# Substitutions in a minibinder against a DUF3168 protein

The target is a DUF3168 domain-containing protein, or possibly one domain of it: MEDIMMKIYKAITDNQEIMNNVNKNDIKFYDYPNAQEIKTTCIVIDPIDTPKPSDFADDDNMTYEYLFQIDIFVKQNTGINGRVLSDRLVFLLQRIMWEQLGFGETSSIKPEYIKDFKLYHQAKRFEGKQYYKI

Its site lies mostly on strands, where acidic and aromatic residues mingle, and extends onto a helix.

The starting design is a 92-residue minibinder: GEDDVELTINSLVIERDERGRLAGTLTFTIRFKDGSTKEITLKVTNLPPAKSEEEEQEYLNKQLVRLFRIVMKRYAKNPEKLVEKLKKYLRQ

In silico complex, binder last:
């Protein structure tokens, strides 16, 4: 069974425009950082629910349904527009999730600016399927 | 090819669930060389949200073809020939 968390990570890290704006070590599984610790950009990949058996064929369940939340935090720094960068990264994420993995965006929270830490924050939820086969 | 199973596509039912998500149920019959048959059902449900109805239908068709190919690999010598029959059926 291939690790869907790693598929998402690989799809993100294969995008050069994203990686021009985030260090590999700041793309996290599960682990939401303290706002004070974010120096540039942080991406958090978080499964929201356990996978559910889904599509059926020949007396077998053939797929699992997944729900993920992906958070993007962008620190406002000299020489960049953090809001514009945040919007751009979310756009690229949505295209990657749909075009490469077949995950569709189901919900998002209102973009926010956390003034005390100069952070732009967005989060998107994605639903998708993976085939049961090895 | 020659000396392979025979395919009959019995039905395809496309519907929407409570959330408006497309679902498709494909039923077909395989006839083996010895004359025995097996009726098989594929069901794709709860499709991820797509940007348009056209993309949604395309996604459904791709998933049906993928499931069909997996099943045909279990029973047919040349699954791809039978997959092409399904693809033609879906284009109607």
């Amino acid at each position: 069974m291939e690790d869907i968390m790693m598929k998402i990570y690989k799809a993100i890290t294969d995008n050069q425009e994203i990686m021009n704006n985030v260090n590999k070590n700041d793309i996290k599984f599960y682990d939401y950082p303290n706002a004070q610790e974010i120096k540039t950009t942080c991406i958090v990949i978080d499964p929201i629910d356990t996978p559910k058996p889904s599509d059926f064929a020949d007396d077998d369940n053939m797929t699992y349904e997944y729900l993920f939340q992906i958070d993007i935090f962008v620190k406002q720094n000299t020489g960049i527009n953090g809001r514009v960068l945040s919007d751009r990264l979310v756009f690229l994420l949505q295209r990657i999730m749909w075009e490469q993995l077949g995950f569709g965006e189901t919900s998002s929270i209102k973009p926010e600016y956390i003034k005390d830490f100069k952070l732009y924050h967005q989060a998107k939820r994605f639903e998708g399927k993976q085939y049961y086969k090895i | 090819g020659e000396d392979d199973v025979e395919l009959t596509i019995n039905s395809l039912v496309i519907e929407r669930d409570e959330r408006g998500r497309l679902a498709g149920t494909l039923t077909f019959t395989i006839r083996f060389k010895d004359g025995s048959t097996k009726e098989i059902t594929l069901k794709v449900t709860n499709l991820p949200p797509a940007k348009s109805e056209e993309e949604e239908q395309e996604y459904l068709n791709k998933q049906l073809v993928r499931l069909f190919r997996i099943v045909m690999k279990r029973y047919a010598k040349n699954p791809e020939k039978l997959v092409e029959k399904l693809k033609k059926y879906l284009r109607q």

All structures here are computed, and the binding outcomes are predictions drawn from them, not measurements. Each trial alters the template, the best design so far, and is compared with it.

## Trial 1

What does R66S do in the binder's first helix?

Prediction: It is expected to hurt. Arg66 rests against target Tyr131, and the variant has no reliable placement. Serine may be too short to cover that ring.

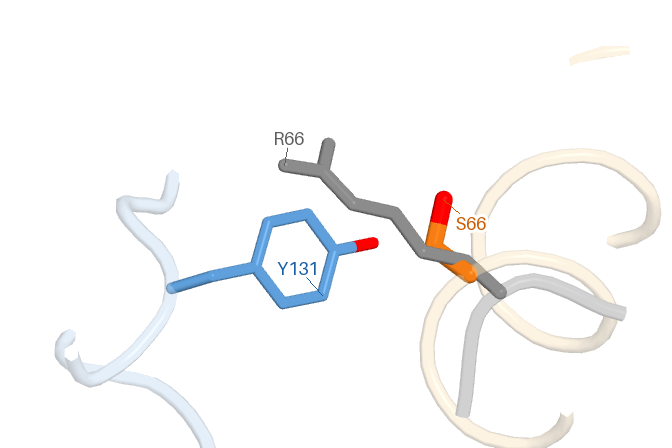
R66S beside target Tyr131, with the old side chain gray, the new one orange and the target blue. Throughout, dashed lines are the polar contacts of just the one model drawn; the text follows the consensus of the predictions, so the two can differ.

## Trial 2

How does P48L+R66L fare, in a loop and the first helix?

Prediction: The pair is predicted to weaken binding. Binder Pro48 and Arg66 touch target Glu127 and Tyr131, respectively, but the variant's position is uncertain. Proline's rigidity may matter, though either substitution could be responsible.

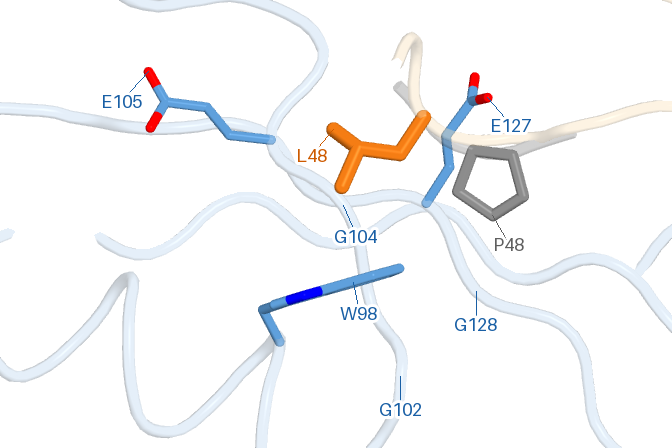
P48L near target Trp98, Glu127 and Gly128.

## Trial 3

What follows from T45N+Y59L, in the same loop and helix?

Prediction: Binding is less likely, by the model. Thr45 hydrogen-bonds through its backbone to target Asp55 and Lys129, while binder Tyr59 lies against target Trp98 and Gly102. No dependable complex emerges. Lost aromatic packing is one possible cause.

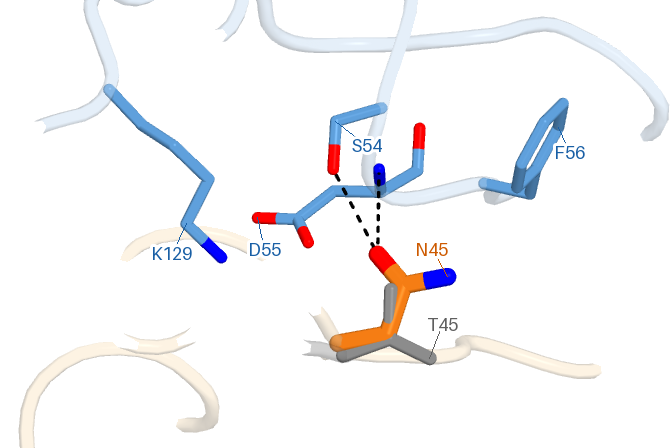
T45N with target Ser54, Asp55, Phe56 and Lys129.

## Trial 4

What is the effect of V44L, in the third strand?

Prediction: It is predicted to improve binding, and joins the template. Both valine and leucine touch target Asp55. The longer side chain may fit more snugly, but the contacts do not explain the gain.

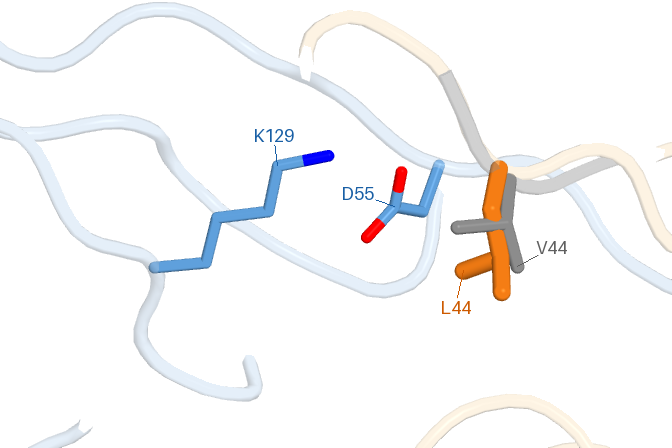
V44L near target Asp55 and Lys129.

## Trial 5

How does L42Y+Y59L fare, in the third strand and first helix?

Prediction: A large loss is predicted. Binder Leu42 meets target Ala57, and binder Tyr59 meets target Trp98. The variant cannot be placed with confidence. Crowding at position 42 or the missing ring at 59 could be responsible.

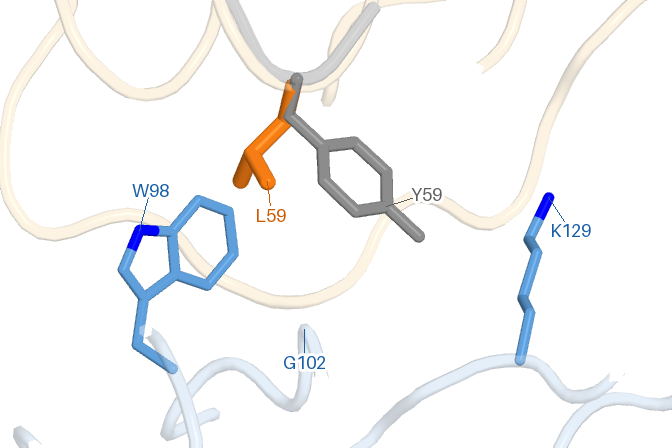
Y59L near target Trp98, Gly102 and Lys129, with the variant laid onto the earlier design's pose.

## Trial 6

What does L44V+Q63E do in that strand and helix?

Prediction: It is expected to hurt greatly, leaving no trustworthy complex. L44V undoes the earlier gain, and Q63E replaces a glutamine that touches and hydrogen-bonds to target Tyr131. Glutamate may deepen the loss by removing a donor and putting negative charge near target Asp55.

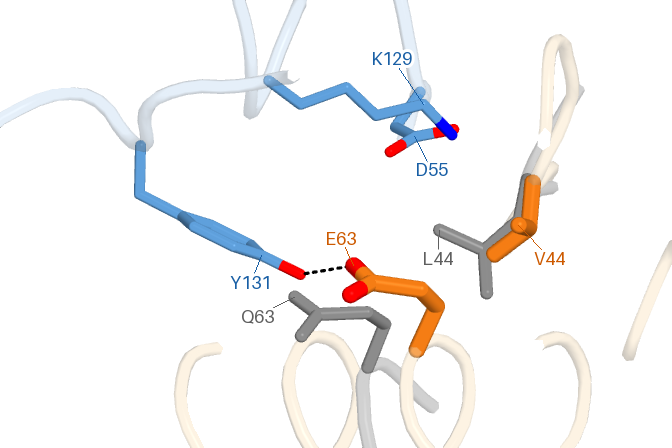
L44V+Q63E with target Asp55, Lys129 and Tyr131.

## Trial 7

What happens when T45W+Y59W puts tryptophan in both loop and helix?

Prediction: The pair is predicted to impair binding. Binder position 45 loses its backbone bonds to target Asp55 and Lys129, and position 59 leaves target Trp98. Binder Arg74 also loses its salt bridge to target Asp60, suggesting that the added bulk shifts the binder.

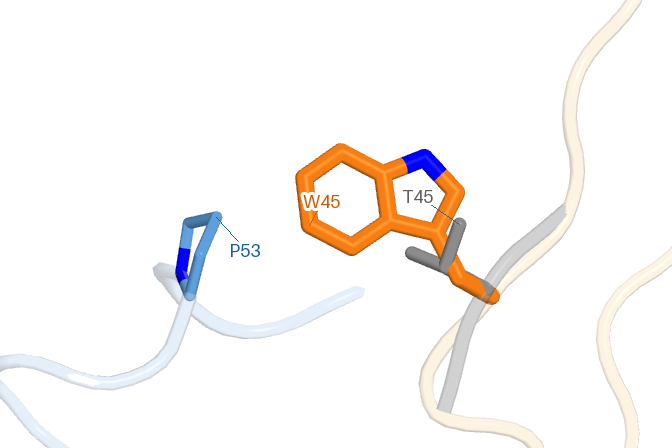
T45W near target Pro53, with the old binder laid onto the new pose.

## Trial 8

How does P49E+L67V, also in the loop and helix, compare?

Prediction: It is far less likely to bind, by the model, and its placement is unresolved. Pro49 lies on target Gly104 and Thr106, and binder Leu67 on target Met62 and Tyr131. Glutamate may loosen the loop, or valine may fall short of the hydrophobic patch.

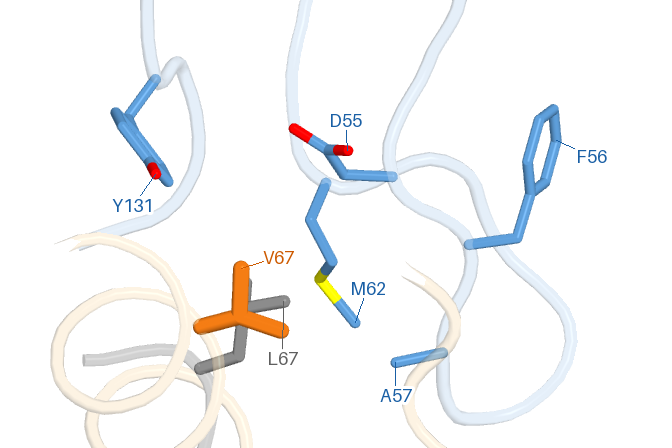
L67V near target Asp55, Met62 and Tyr131.

## Trial 9

What does T45Y do in the loop?

Prediction: Modelled binding is about the same, so the template stays. Tyrosine keeps the backbone bonds to target Asp55 and Lys129, which need no particular side chain. Its added packing against target Ser54 and Phe56 brings no evident benefit.

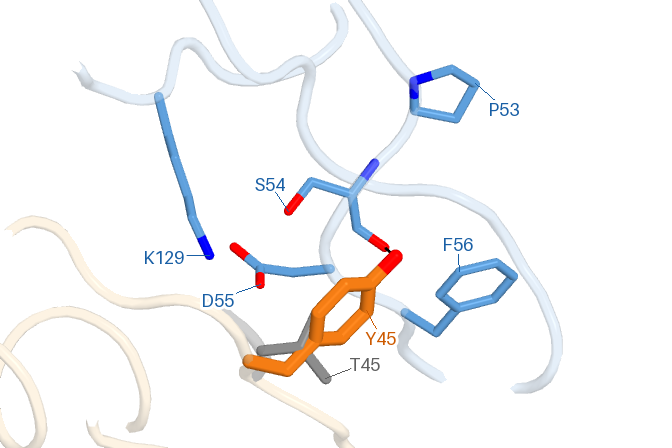
T45Y with target Ser54, Asp55, Phe56 and Lys129.

## Trial 10

What follows from K43R+N46K, in the third strand and the loop after it?

Prediction: The pair is predicted to strengthen binding and is carried forward. Binder position 43 keeps its backbone pairing with target Phe56. Where binder Asn46 hydrogen-bonds to target Glu65, Lys46 forms salt bridges with target Glu65 and Glu127. Matching this acidic patch plausibly helps, though neither substitution is tested alone.

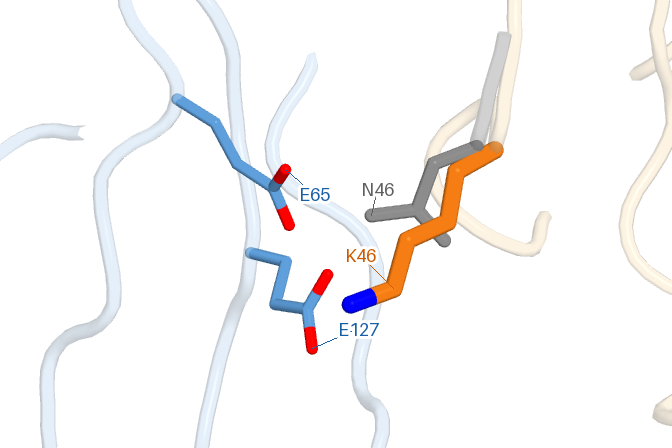
N46K with target Glu65 and Glu127.

## Trial 11

What is the effect of A76I, in the loop after the first helix?

Prediction: It is expected to help, and enters the template. Neither side chain steadily touches the target, so the effect is probably indirect. Binder Thr41 and Lys46 gain backbone hydrogen bonds to target Asp58 and Lys129, respectively, and binder Thr45 meets target Phe56. Meanwhile, binder Lys38, Ile40 and Val71 lose contact with target Asp58.

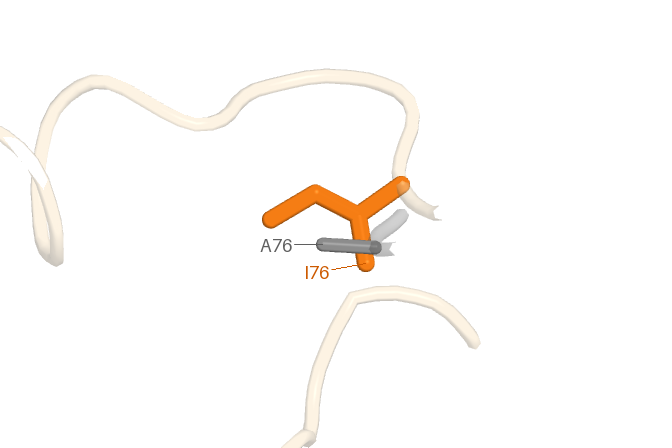
A76I, with no target residue close enough to draw.

## Trial 12

How does R66E+L82A fare, in the first and second helices?

Prediction: This is a predicted gain, and the template takes both. Glu66 still lies against target Tyr131, while binder position 82 makes no lasting contact before or after. Binder Thr45 gains packing on target Ser54 and hydrogen bonds to target Asp55 and Lys129. Binder Leu44 and Arg74 lose packing on target Asp55 and Met62, respectively. Position 66 apparently needs no positive charge, but credit cannot be assigned to either substitution.

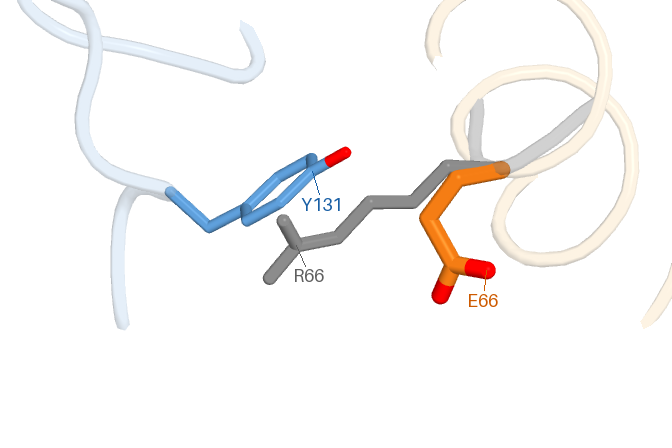
R66E beside target Tyr131.

## Trial 13

What does R43K+T45I do where the third strand meets the loop?

Prediction: It is predicted to weaken binding. Both positions keep their backbone bonds but stop packing against target Phe56. Isoleucine also loses contact with target Ser54 and lacks threonine's hydroxyl for bonding to target Asp55 and Lys129. Binder Lys46, Pro48 and Pro49 shed contacts too, suggesting a less well seated loop.

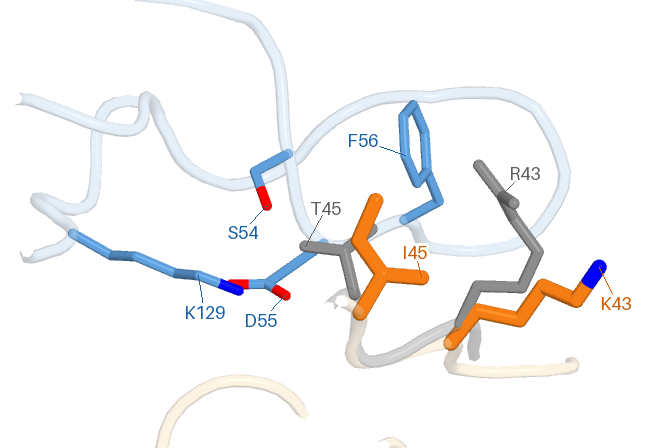
R43K+T45I with target Ser54, Asp55, Phe56 and Lys129.

## Trial 14

How does E39Y, in the third strand, compare?

Prediction: Little change is expected, and the template keeps glutamate. Either side chain only grazes target Asp58, which probably explains the tolerance.

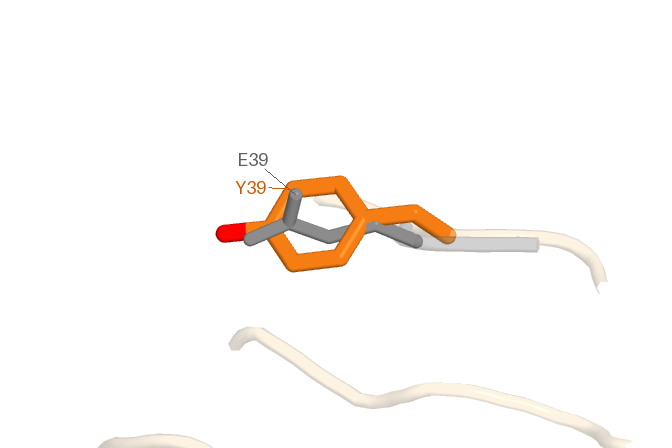
E39Y, with no target residue near enough to show.

## Trial 15

What follows from R21H+E55M, in the second strand and first helix?

Prediction: The pair is predicted to impair binding severely, and yields no convincing complex. Binder Arg21 forms a salt bridge with target Glu127. Binder Glu55 forms another with target Arg95 and leans on target Trp98. Largely neutral replacements would forfeit both bridges, a likely cause.

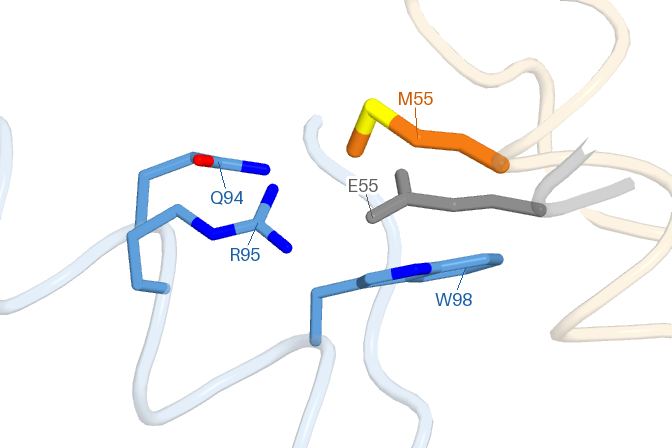
E55M near target Gln94, Arg95 and Trp98.

## Trial 16

What does R21F do on its own?

Prediction: It brings a large predicted loss. The bridge to target Glu127 disappears, and phenylalanine finds no steady partner. Binder Thr45 and Pro48 also lose contacts, so arginine's long, charged side chain may help anchor the wider interface.

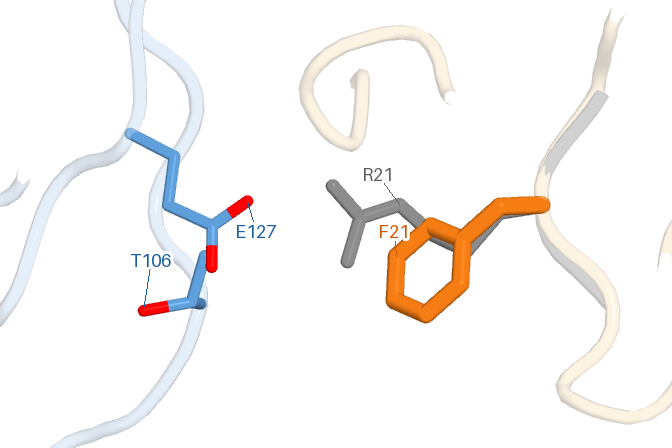
R21F near target Thr106 and Glu127.

## Trial 17

What is the effect of L67M, in the first helix?

Prediction: Computed binding is essentially unchanged, and leucine stays. Both side chains contact target Asp55, Met62 and Tyr131, although binder Pro48 loses touch with target Gly128. Methionine seems long and hydrophobic enough to fill the same space.

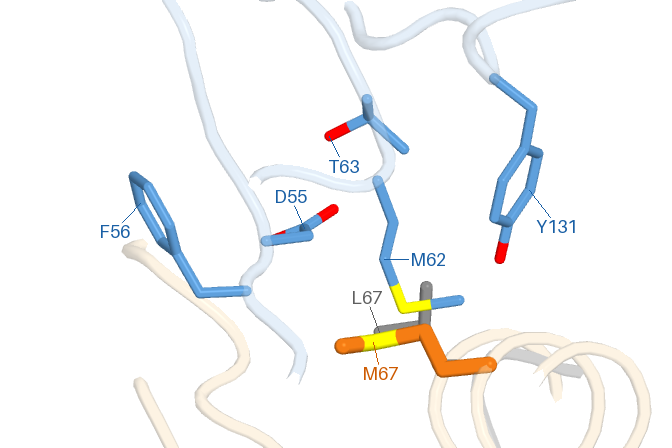
L67M with target Asp55, Met62 and Tyr131.

## Trial 18

How does E39T+E55K fare, in the third strand and first helix?

Prediction: The model makes binding much less likely and settles on no reliable arrangement. Binder Glu39 is peripheral, whereas E55K puts a positive charge where glutamate pairs with target Arg95. Repulsion is plausible, though E55K is not tested alone.

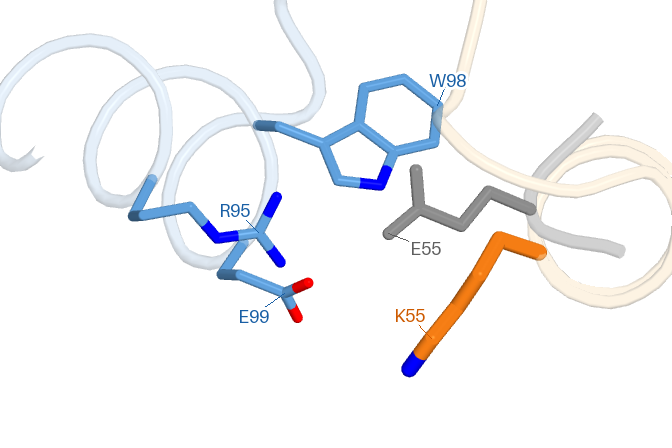
E55K near target Arg95, Trp98 and Glu99.

## What the target wants

The best design, from trial 12, carries K43R+V44L+N46K+R66E+A76I+L82A and is predicted to bind far better than the start: GEDDVELTINSLVIERDERGRLAGTLTFTIRFKDGSTKEITLRLTKLPPAKSEEEEQEYLNKQLVELFRIVMKRYIKNPEKAVEKLKKYLRQ

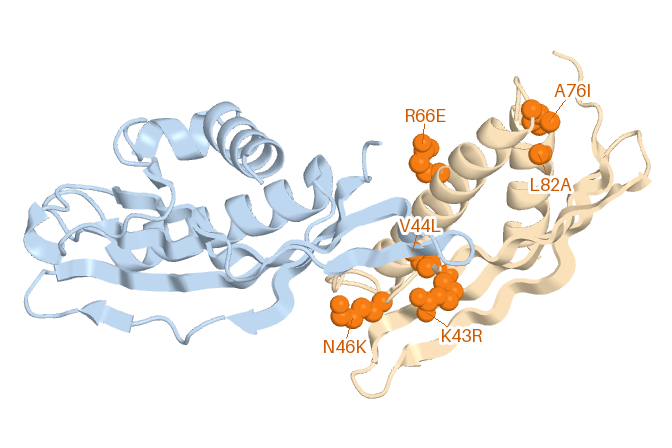
The final complex, with the target pale blue, the binder pale orange and side chains that differ from the start as orange spheres.

The predictions favor a binder strand whose Thr41 and Arg43 pair, backbone to backbone, with target Asp58 and Phe56. Around it they favor complementary charges: binder Arg21 and Lys46 at target Glu127, Lys46 also at target Glu65, binder Glu55 at target Arg95, and binder Arg74 at target Asp60.

In the binder's loop, threonine at 45 supplies packing and hydrogen bonds, tyrosine is tolerated there in an earlier template, and prolines remain at 48 and 49. Along its helix, the models favor tyrosine at 59 against target Trp98, glutamine at 63 bonding to target Asp55 and Tyr131, a side chain such as glutamate at 66 reaching that tyrosine, and leucine or methionine at 67 against target Met62.

The clearest substitutions to avoid are R21F and R66S, each a predicted loss alone. With less certainty, because they come in pairs, the predictions also disfavor removing the binder's negative charge at 55, adding one at 63, shortening Leu67, enlarging Leu42, replacing Tyr59 or the loop prolines, and putting asparagine, isoleucine or tryptophan at 45.